Q: What is the target?

A: It is a DUF3885 domain-containing protein from Enterococcus, or possibly one domain of it. The binder is a 65-residue minibinder.

Q: The target sequence is: MPSSIRNIYMNYHHIASLNDTITYQLVNTEIEDEELRIAHSSKRAKKLVDAAFCNETNIQLIFILPNYFKKKILQRLLLHPQFKIIDSFCTDSWQEYYDRPVTVFVIETFIKNLRLTKLIEGICYQDFPQYRKSTVGIPIIFYNGQKNLLLTIYDDQIADSWSSNPKIQQNLKKKFSSWILH

The starting binder is: MVRIDVFLRIVREGDRARIRVFIFVRTTDSDGDEKRIRFYPVRGIPVDDVDDYLRELLRFILSLL

Backbone model:
Amino acid sequence: MPSSIRNIYMNYHHIASLNDTITYQLVNTEIEDEELRIAHSSKRAKKLVDAAFCNETNIQLIFILPNYFKKKILQRLLLHPQFKIIDSFCTDSWQEYYDRPVTVFVIETFIKNLRLTKLIEGICYQDFPQYRKSTVGIPIIFYNGQKNLLLTIYDDQIADSWSSNPKIQQNLKKKFSSWILH
Amino acid sequence: MVRIDVFLRIVREGDRARIRVFIFVRTTDSDGDEKRIRFYPVRGIPVDDVDDYLRELLRFILSLL
Repeated sequence: MPSSIRNIYMNYHHIASLNDTITYQLVNTEIEDEELRIAHSSKRAKKLVDAAFCNETNIQLIFILPNYFKKKILQRLLLHPQFKIIDSFCTDSWQEYYDRPVTVFVIETFIKNLRLTKLIEGICYQDFPQYRKSTVGIPIIFYNGQKNLLLTIYDDQIADSWSSNPKIQQNLKKKFSSWILH
Repeated sequence: MVRIDVFLRIVREGDRARIRVFIFVRTTDSDGDEKRIRFYPVRGIPVDDVDDYLRELLRFILSLL
């Protein structure tokens, strides 16, 4: 059975991203030291993920890869956690990001099996390999299926959240109001 | 008032470049605030194409004023 994520990404990523999306500024430009600034961004991103998955035991991750990648790259990205691929499909809806079709992998795992802090650091340090050996340079989207909530950490600068449930978005907006780009 | 916040990063990797840009446009008038969000996702383009990309991006940003 196709995942609920398949319906969203098969039809058009931009439509889901633009409508009712909240955008968070992870970067604090008042921090002059580059490494401290990135570390601060990573802590903000971690707080967003923790709030998005509060009281959850499972998490879904969405990997969007050019279609020449093989699924075993997922083990490297997740540092060999126990996970289940619950859906995979090809789509053209990401041609703006890649000049080719992509394969979307939806995986599920227990949150306790993820090295979540290290994964988030890998995303935030993707442009700064001089500070971290393990970086993540591909899109990873965090999905809470119970809340139908997508949380994307793009890099050390920007995150966004989307949910079909306006109450979920309002709760996040209240909690992180000082980080929201208005 | 029109406020434009641009977050731009260009990373060269050999003969290609990754470019990430997020553009936030906030318009404030007598009817209240309006927020518009534009972003251009990470992509790999030949380094020789970066100049044209940035010129088109600048044209877009200026068109928001």

Where is the site?

A: It spans target strand residues such as T23, I158 and D160, helix residues such as A16 and Y97, and loops carrying D127, D155 and H182. All structures and binding effects here are computed predictions, not measurements. Each round changes the binder and is compared with the running best, initially the starting design.

Q: The first round is R9K/V11P/R18Q, in strands 1 and 2. The starting design has no reliable pose, so their contacts are unknown. What happens to binding?

A: It likely goes down, and the changes are dropped. The variant has no reliable pose either, though proline generally disrupts strands.

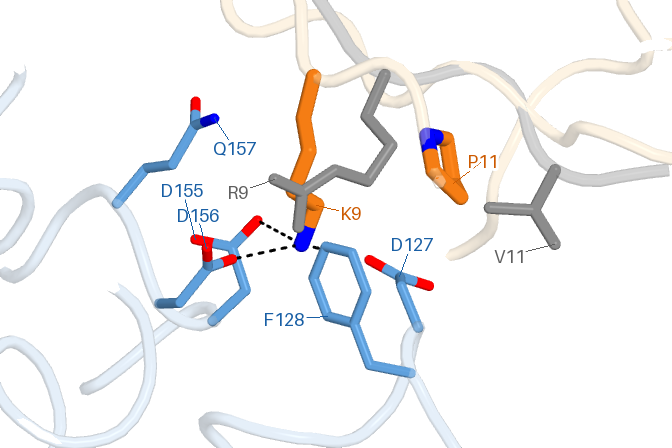
R9K and V11P near target D127 and D156, with old side chains gray, new ones orange and target residues blue. In every panel, a dashed line is a polar contact in that particular model; the text follows the consensus of the predictions, so the two can differ.

Q: E13R/F22Y alters the same strands, again with no known contacts. Does it lose affinity?

A: No, it is predicted to gain, and becomes the running best. A pose emerges in which Y22 hydrogen-bonds to target D155 and rests against D155 and I158, while R13 grazes target Q126 and P129. The added hydroxyl may help, but the changes are not tested separately.

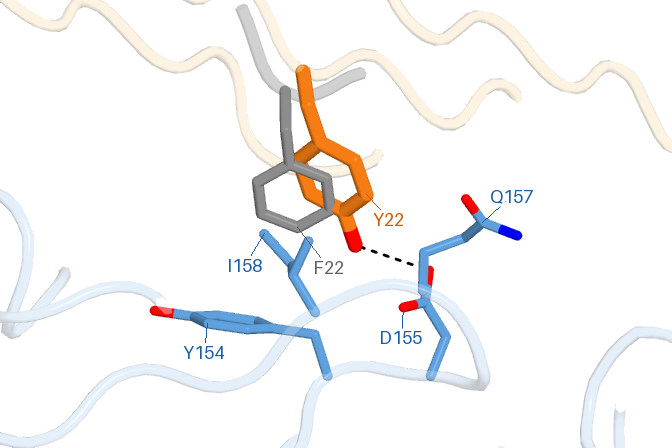
F22Y near target D155 and I158.

Q: R18K replaces a strand 2 arginine that forms a salt bridge with target D127. The consequence?

A: Improvement, as predicted, so it is kept. K18 preserves the bridge and adds a hydrogen bond to target Q126, which may explain the gain.

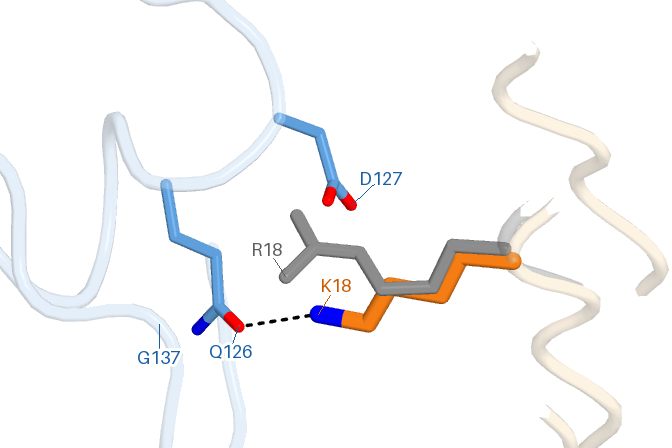
R18K near target Q126 and D127.

Q: Next is R26Y/R38T. R26, in strand 2, brushes target H182, while R38, in strand 3, hydrogen-bonds to target T23 and the backbones of A16 and T21. Would this mature affinity?

A: No, predicted affinity erodes, and the pair is dropped. Y26 lies against H182 and bonds to its backbone, but binder R36 loses its contact there, and T38 only grazes A16. Threonine is probably too short to replace arginine's bonds.

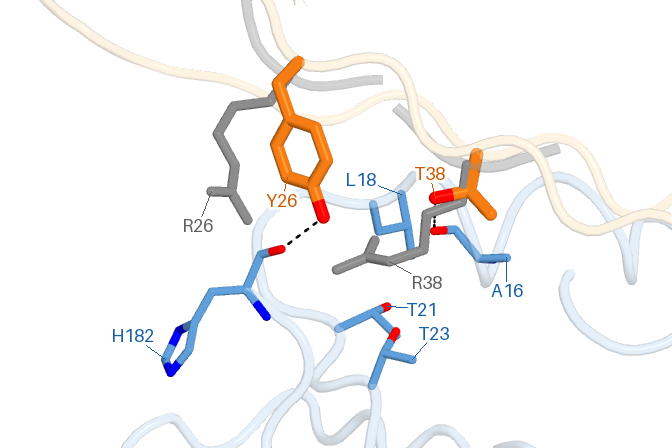
R38T and R26Y near target A16, T21, T23 and H182.

Q: What happens with R9Y/Y22I? R9 forms salt bridges with target D127 and D156 and touches F128, and Y22 meets D155 and I158.

A: Binding likely falls sharply, with no reliable pose, so both are discarded. Losing a positive charge and a hydrogen-bonding ring beside acidic loops could each contribute.

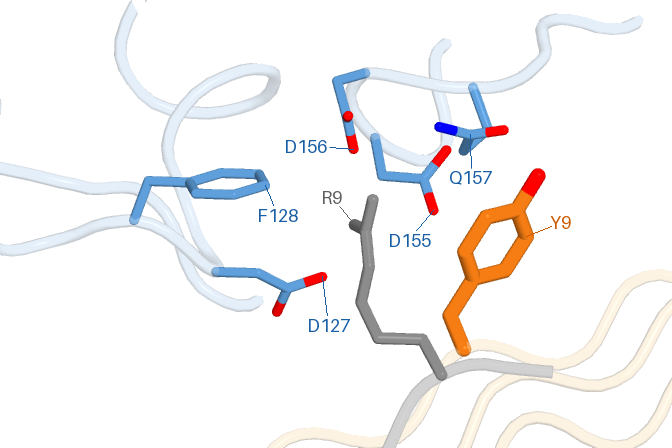
R9Y laid onto the earlier pose, near target D127, F128 and D156.

Q: D5I replaces a strand 1 residue with no steady target contact. Is affinity lost?

A: Yes, it is predicted to fall, and D5 stays. I5 skims target L181, and binder F7 and R3 gain contacts. However, Y22 lets go of target D155 and K18 of Q126, which may outweigh those gains.

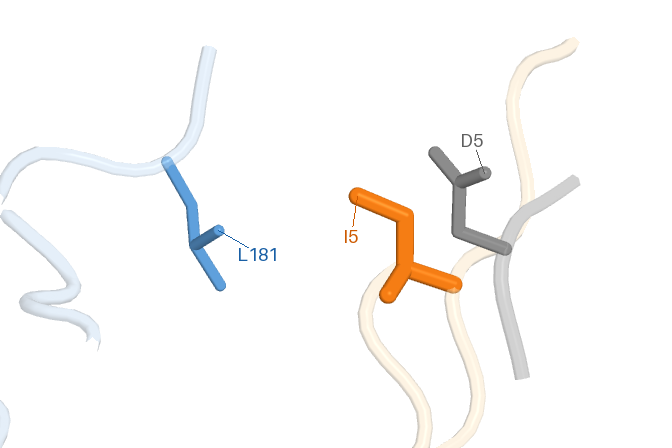
D5I near target L181.

Q: F24L changes a strand 2 ring lying against target T23 and L181. One word?

A: Decline, by prediction, so F24 stays. L24 keeps T23 but loses L181, and the pose shifts, with binder F7 gaining L181 and Y22 leaving target D155. Leucine seems too small to span the ring's surface.

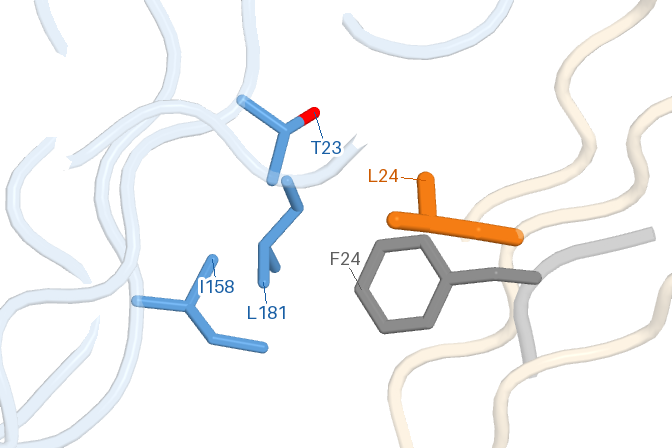
F24L near target T23, I158 and L181.

Q: Would F24L/K35T/R36A mature affinity? Besides replacing that ring, it alters strand 3, where K35 has no steady contact and R36 touches target H182 and bonds to the L181 backbone.

A: No, predicted affinity erodes badly, no dependable pose remains, and the set is dropped. Trimming both F24 and R36 may loosen the hold around L181.

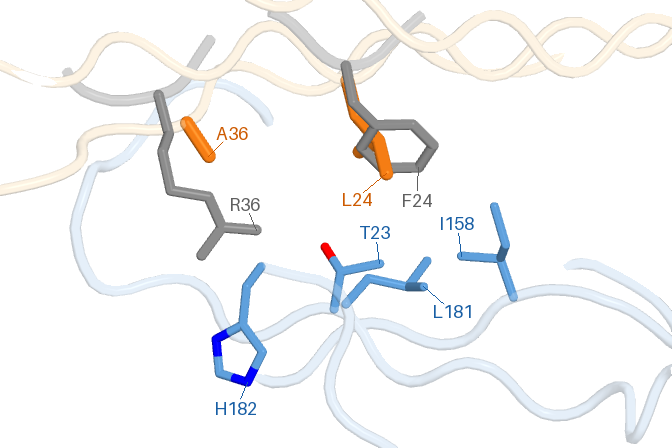
F24L and R36A near target T23, L181 and H182.

Q: R3K/F24L/R36A trims the same pair and changes R3, a strand 1 residue without a steady partner. What happens to binding?

A: It likely drops steeply, again without a dependable pose, and nothing is kept. This points toward the shared pair, without isolating R36A.

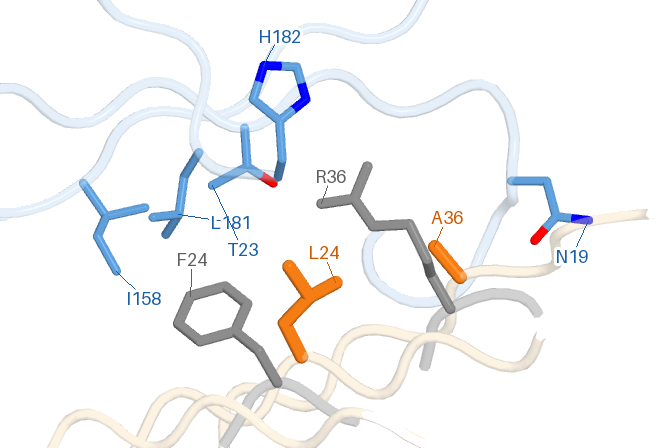
R36A and F24L near target N19, L181 and H182.

Q: E34R/R36A/P41F lies wholly in strand 3. Of these, only R36 has steady contacts, with target L181 and H182. Does affinity suffer?

A: No, it gains in the prediction, and this becomes the running best. The pose shifts: the backbones of R34 and A36 hydrogen-bond to target N19, and F41 meets E96. Binder F7 gains target I158 and L181, while K18 trades D127 for the G137 backbone and Y22 leaves D155. Removing proline may regularize the strand, but credit belongs to the set.

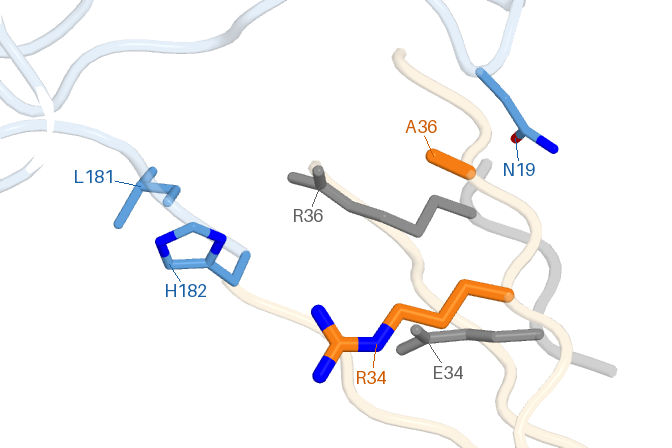
R36A and E34R near target N19, L181 and H182.

Q: How about F7Y/K18N/F41Y? F7 nestles against target Q157, I158 and L181, K18 bonds to Q126 and G137, and F41 touches E96.

A: Decline, predicted to be large, so all are dropped. No trustworthy pose is found. A hydroxyl may suit F7's largely greasy surroundings poorly, and asparagine lacks lysine's reach, but neither is isolated.

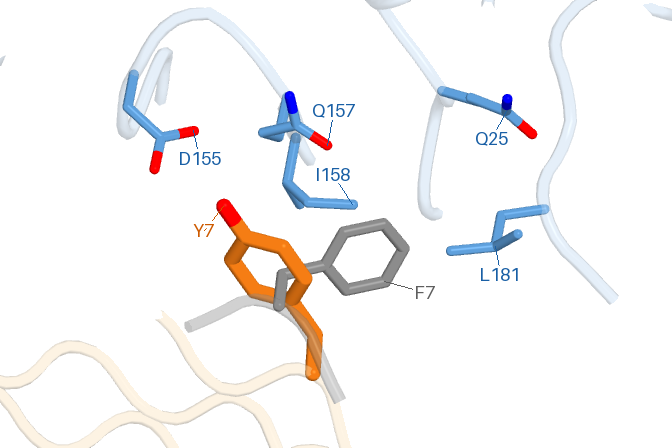
F7Y near target Q157, I158 and L181.

Q: Would R3K alone mature affinity? R3 now brushes target H182.

A: Yes, it is predicted to, and it carries forward. K3 hydrogen-bonds to the H182 backbone, perhaps offsetting the bond binder K18 loses to target Q126.

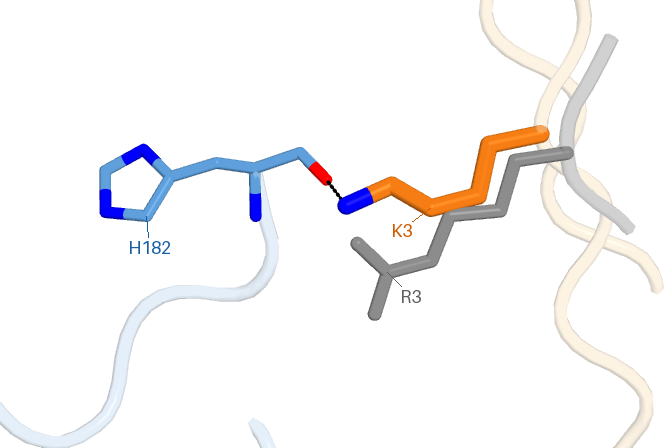
R3K near target H182.

Q: What does Y22V do? Y22 now hydrogen-bonds to target T23 and D160 and lies against T23, Y154 and I158.

A: Binding likely goes far down, and Y22 stays. Valine still touches Y154 and I158 but cannot make those bonds. Binder F24 also loses target L181, and R26 loses H182, suggesting that tyrosine positions the whole strand.

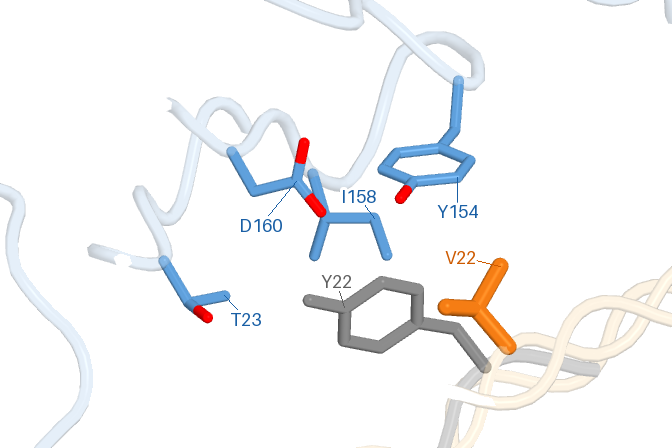
Y22V near target T23, Y154, I158 and D160.

Q: M1G/V25A/I37R touches each strand. M1 and V25 have no steady contacts, and I37 grazes target S17. Does it lose affinity?

A: No, predicted affinity rises, giving a new running best. R37 also only grazes S17, G1 and A25 gain no partners, and binder K3 loses its bond to target H182. The contacts do not explain the gain.

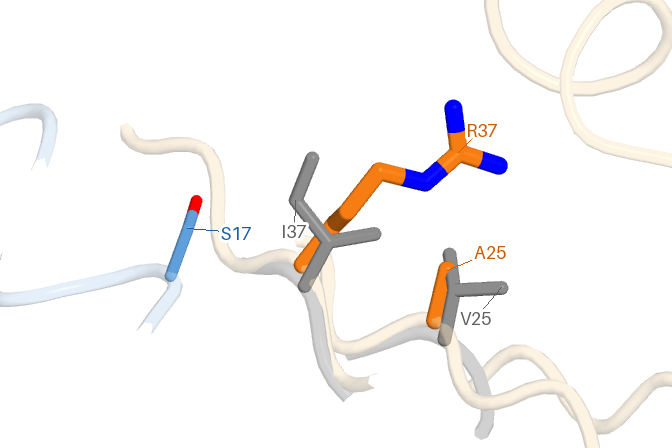
I37R and V25A, with target S17.

Q: A verdict on K3T/R20Y? K3 skims target H182, while R20, in strand 2, bonds to Q126 and forms salt bridges with D127 and D155.

A: Decline, a steep one by prediction, and both are discarded. The pose becomes unreliable. Tyrosine cannot form those bridges, making R20Y the likelier cause.

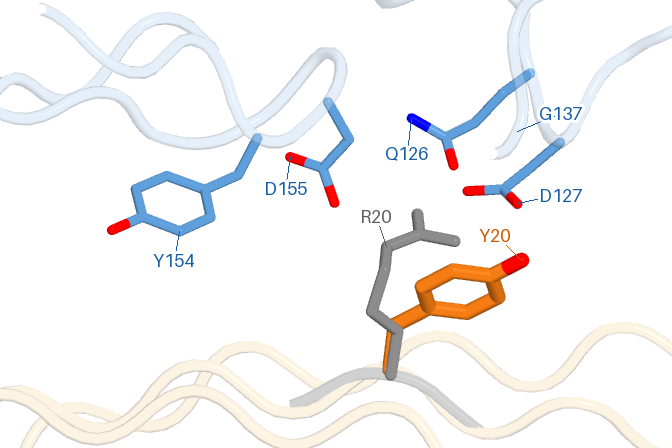
R20Y laid onto the earlier pose, near target Q126, D127 and D155.

Q: Is R38Q affinity-maturing? R38 hydrogen-bonds to target T23 and the backbones of A16, L18 and T21.

A: No, it is expected to erode affinity, so R38 stays. Q38 touches T21 and keeps the T23 bond but loses the backbone bonds, which probably need arginine's long, branched hydrogen-bond donor.

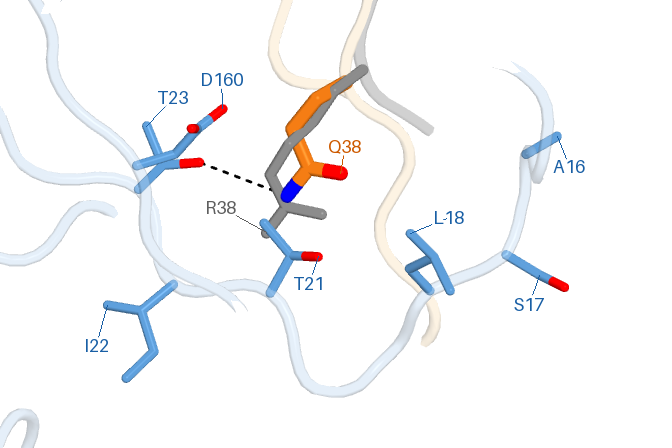
R38Q near target A16, L18, T21 and T23.

Q: Y40F alters a strand 3 ring resting against target Y154. What happens to binding?

A: It likely stays put, and the running best is unchanged. F40 touches Y154 and P139, and binder F7 gains target Q25. The hydroxyl appears dispensable.

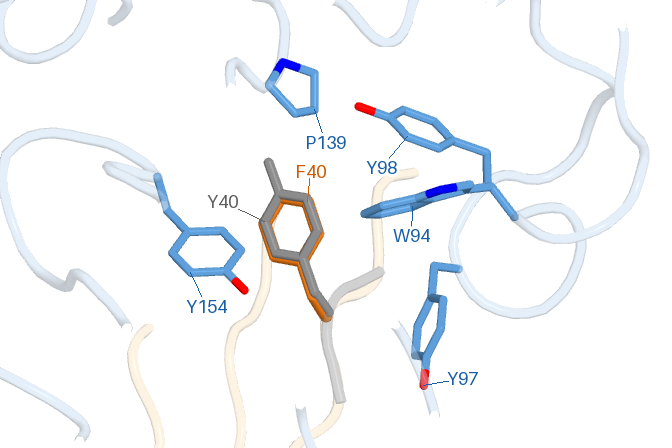
Y40F near target P139 and Y154.

Q: Does R38F/V42Q/R43K lose affinity? R38 holds the target's A16 to T23 stretch. Along the same strand, V42 and R43 bond to the target Y97 backbone and touch Y98 and D99, respectively.

A: Yes, the predicted loss is large, no credible pose remains, and the set is dropped. Phenylalanine cannot supply R38's bonds, though the other changes may contribute.

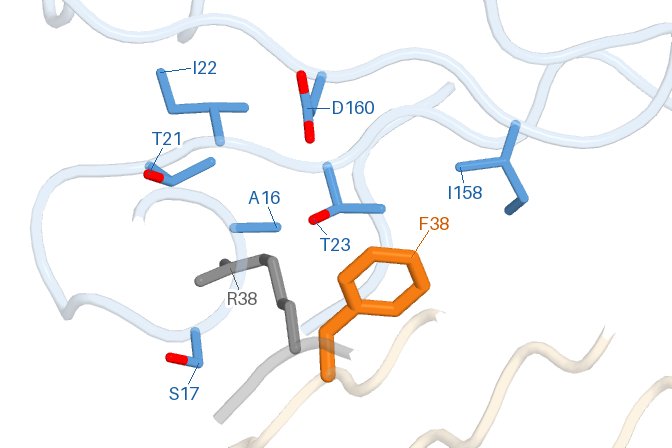
R38F near target A16, T21 and T23.

Q: Which design is best overall?

A: The one combining M1G/R3K/E13R/R18K/F22Y/V25A/E34R/R36A/I37R/P41F. Its predicted binding is far better than the start's, with a confidently modelled interface.

Its sequence is: GVKIDVFLRIVRRGDRAKIRVYIFARTTDSDGDRKARRFYFVRGIPVDDVDDYLRELLRFILSLL

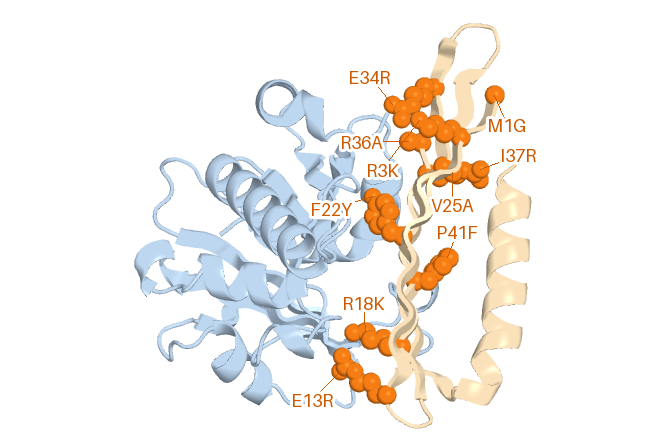
The final complex, with the target pale blue, the binder pale orange and changed side chains as orange spheres.

Q: What does this target want from a binder?

A: The predictions favor a three-stranded face with aromatic rings flanked by arginines. Binder Y22 supplies a ring and a hydroxyl for target T23, Y154, I158 and D160, while F24 and F7 cover L181 and its surroundings. R38 reaches the target backbone from A16 to T21. R9 and R20 pair with target D127, D155 and D156, although their importance is inferred from combined changes. Binder positions 34, 36 and 42 add backbone bonds to target N19 and Y97, and position 40 accepts tyrosine or phenylalanine.

The predictions disfavor shrinking Y22 or F24, replacing R38, putting isoleucine at position 5, and removing positive charge opposite the acidic loops.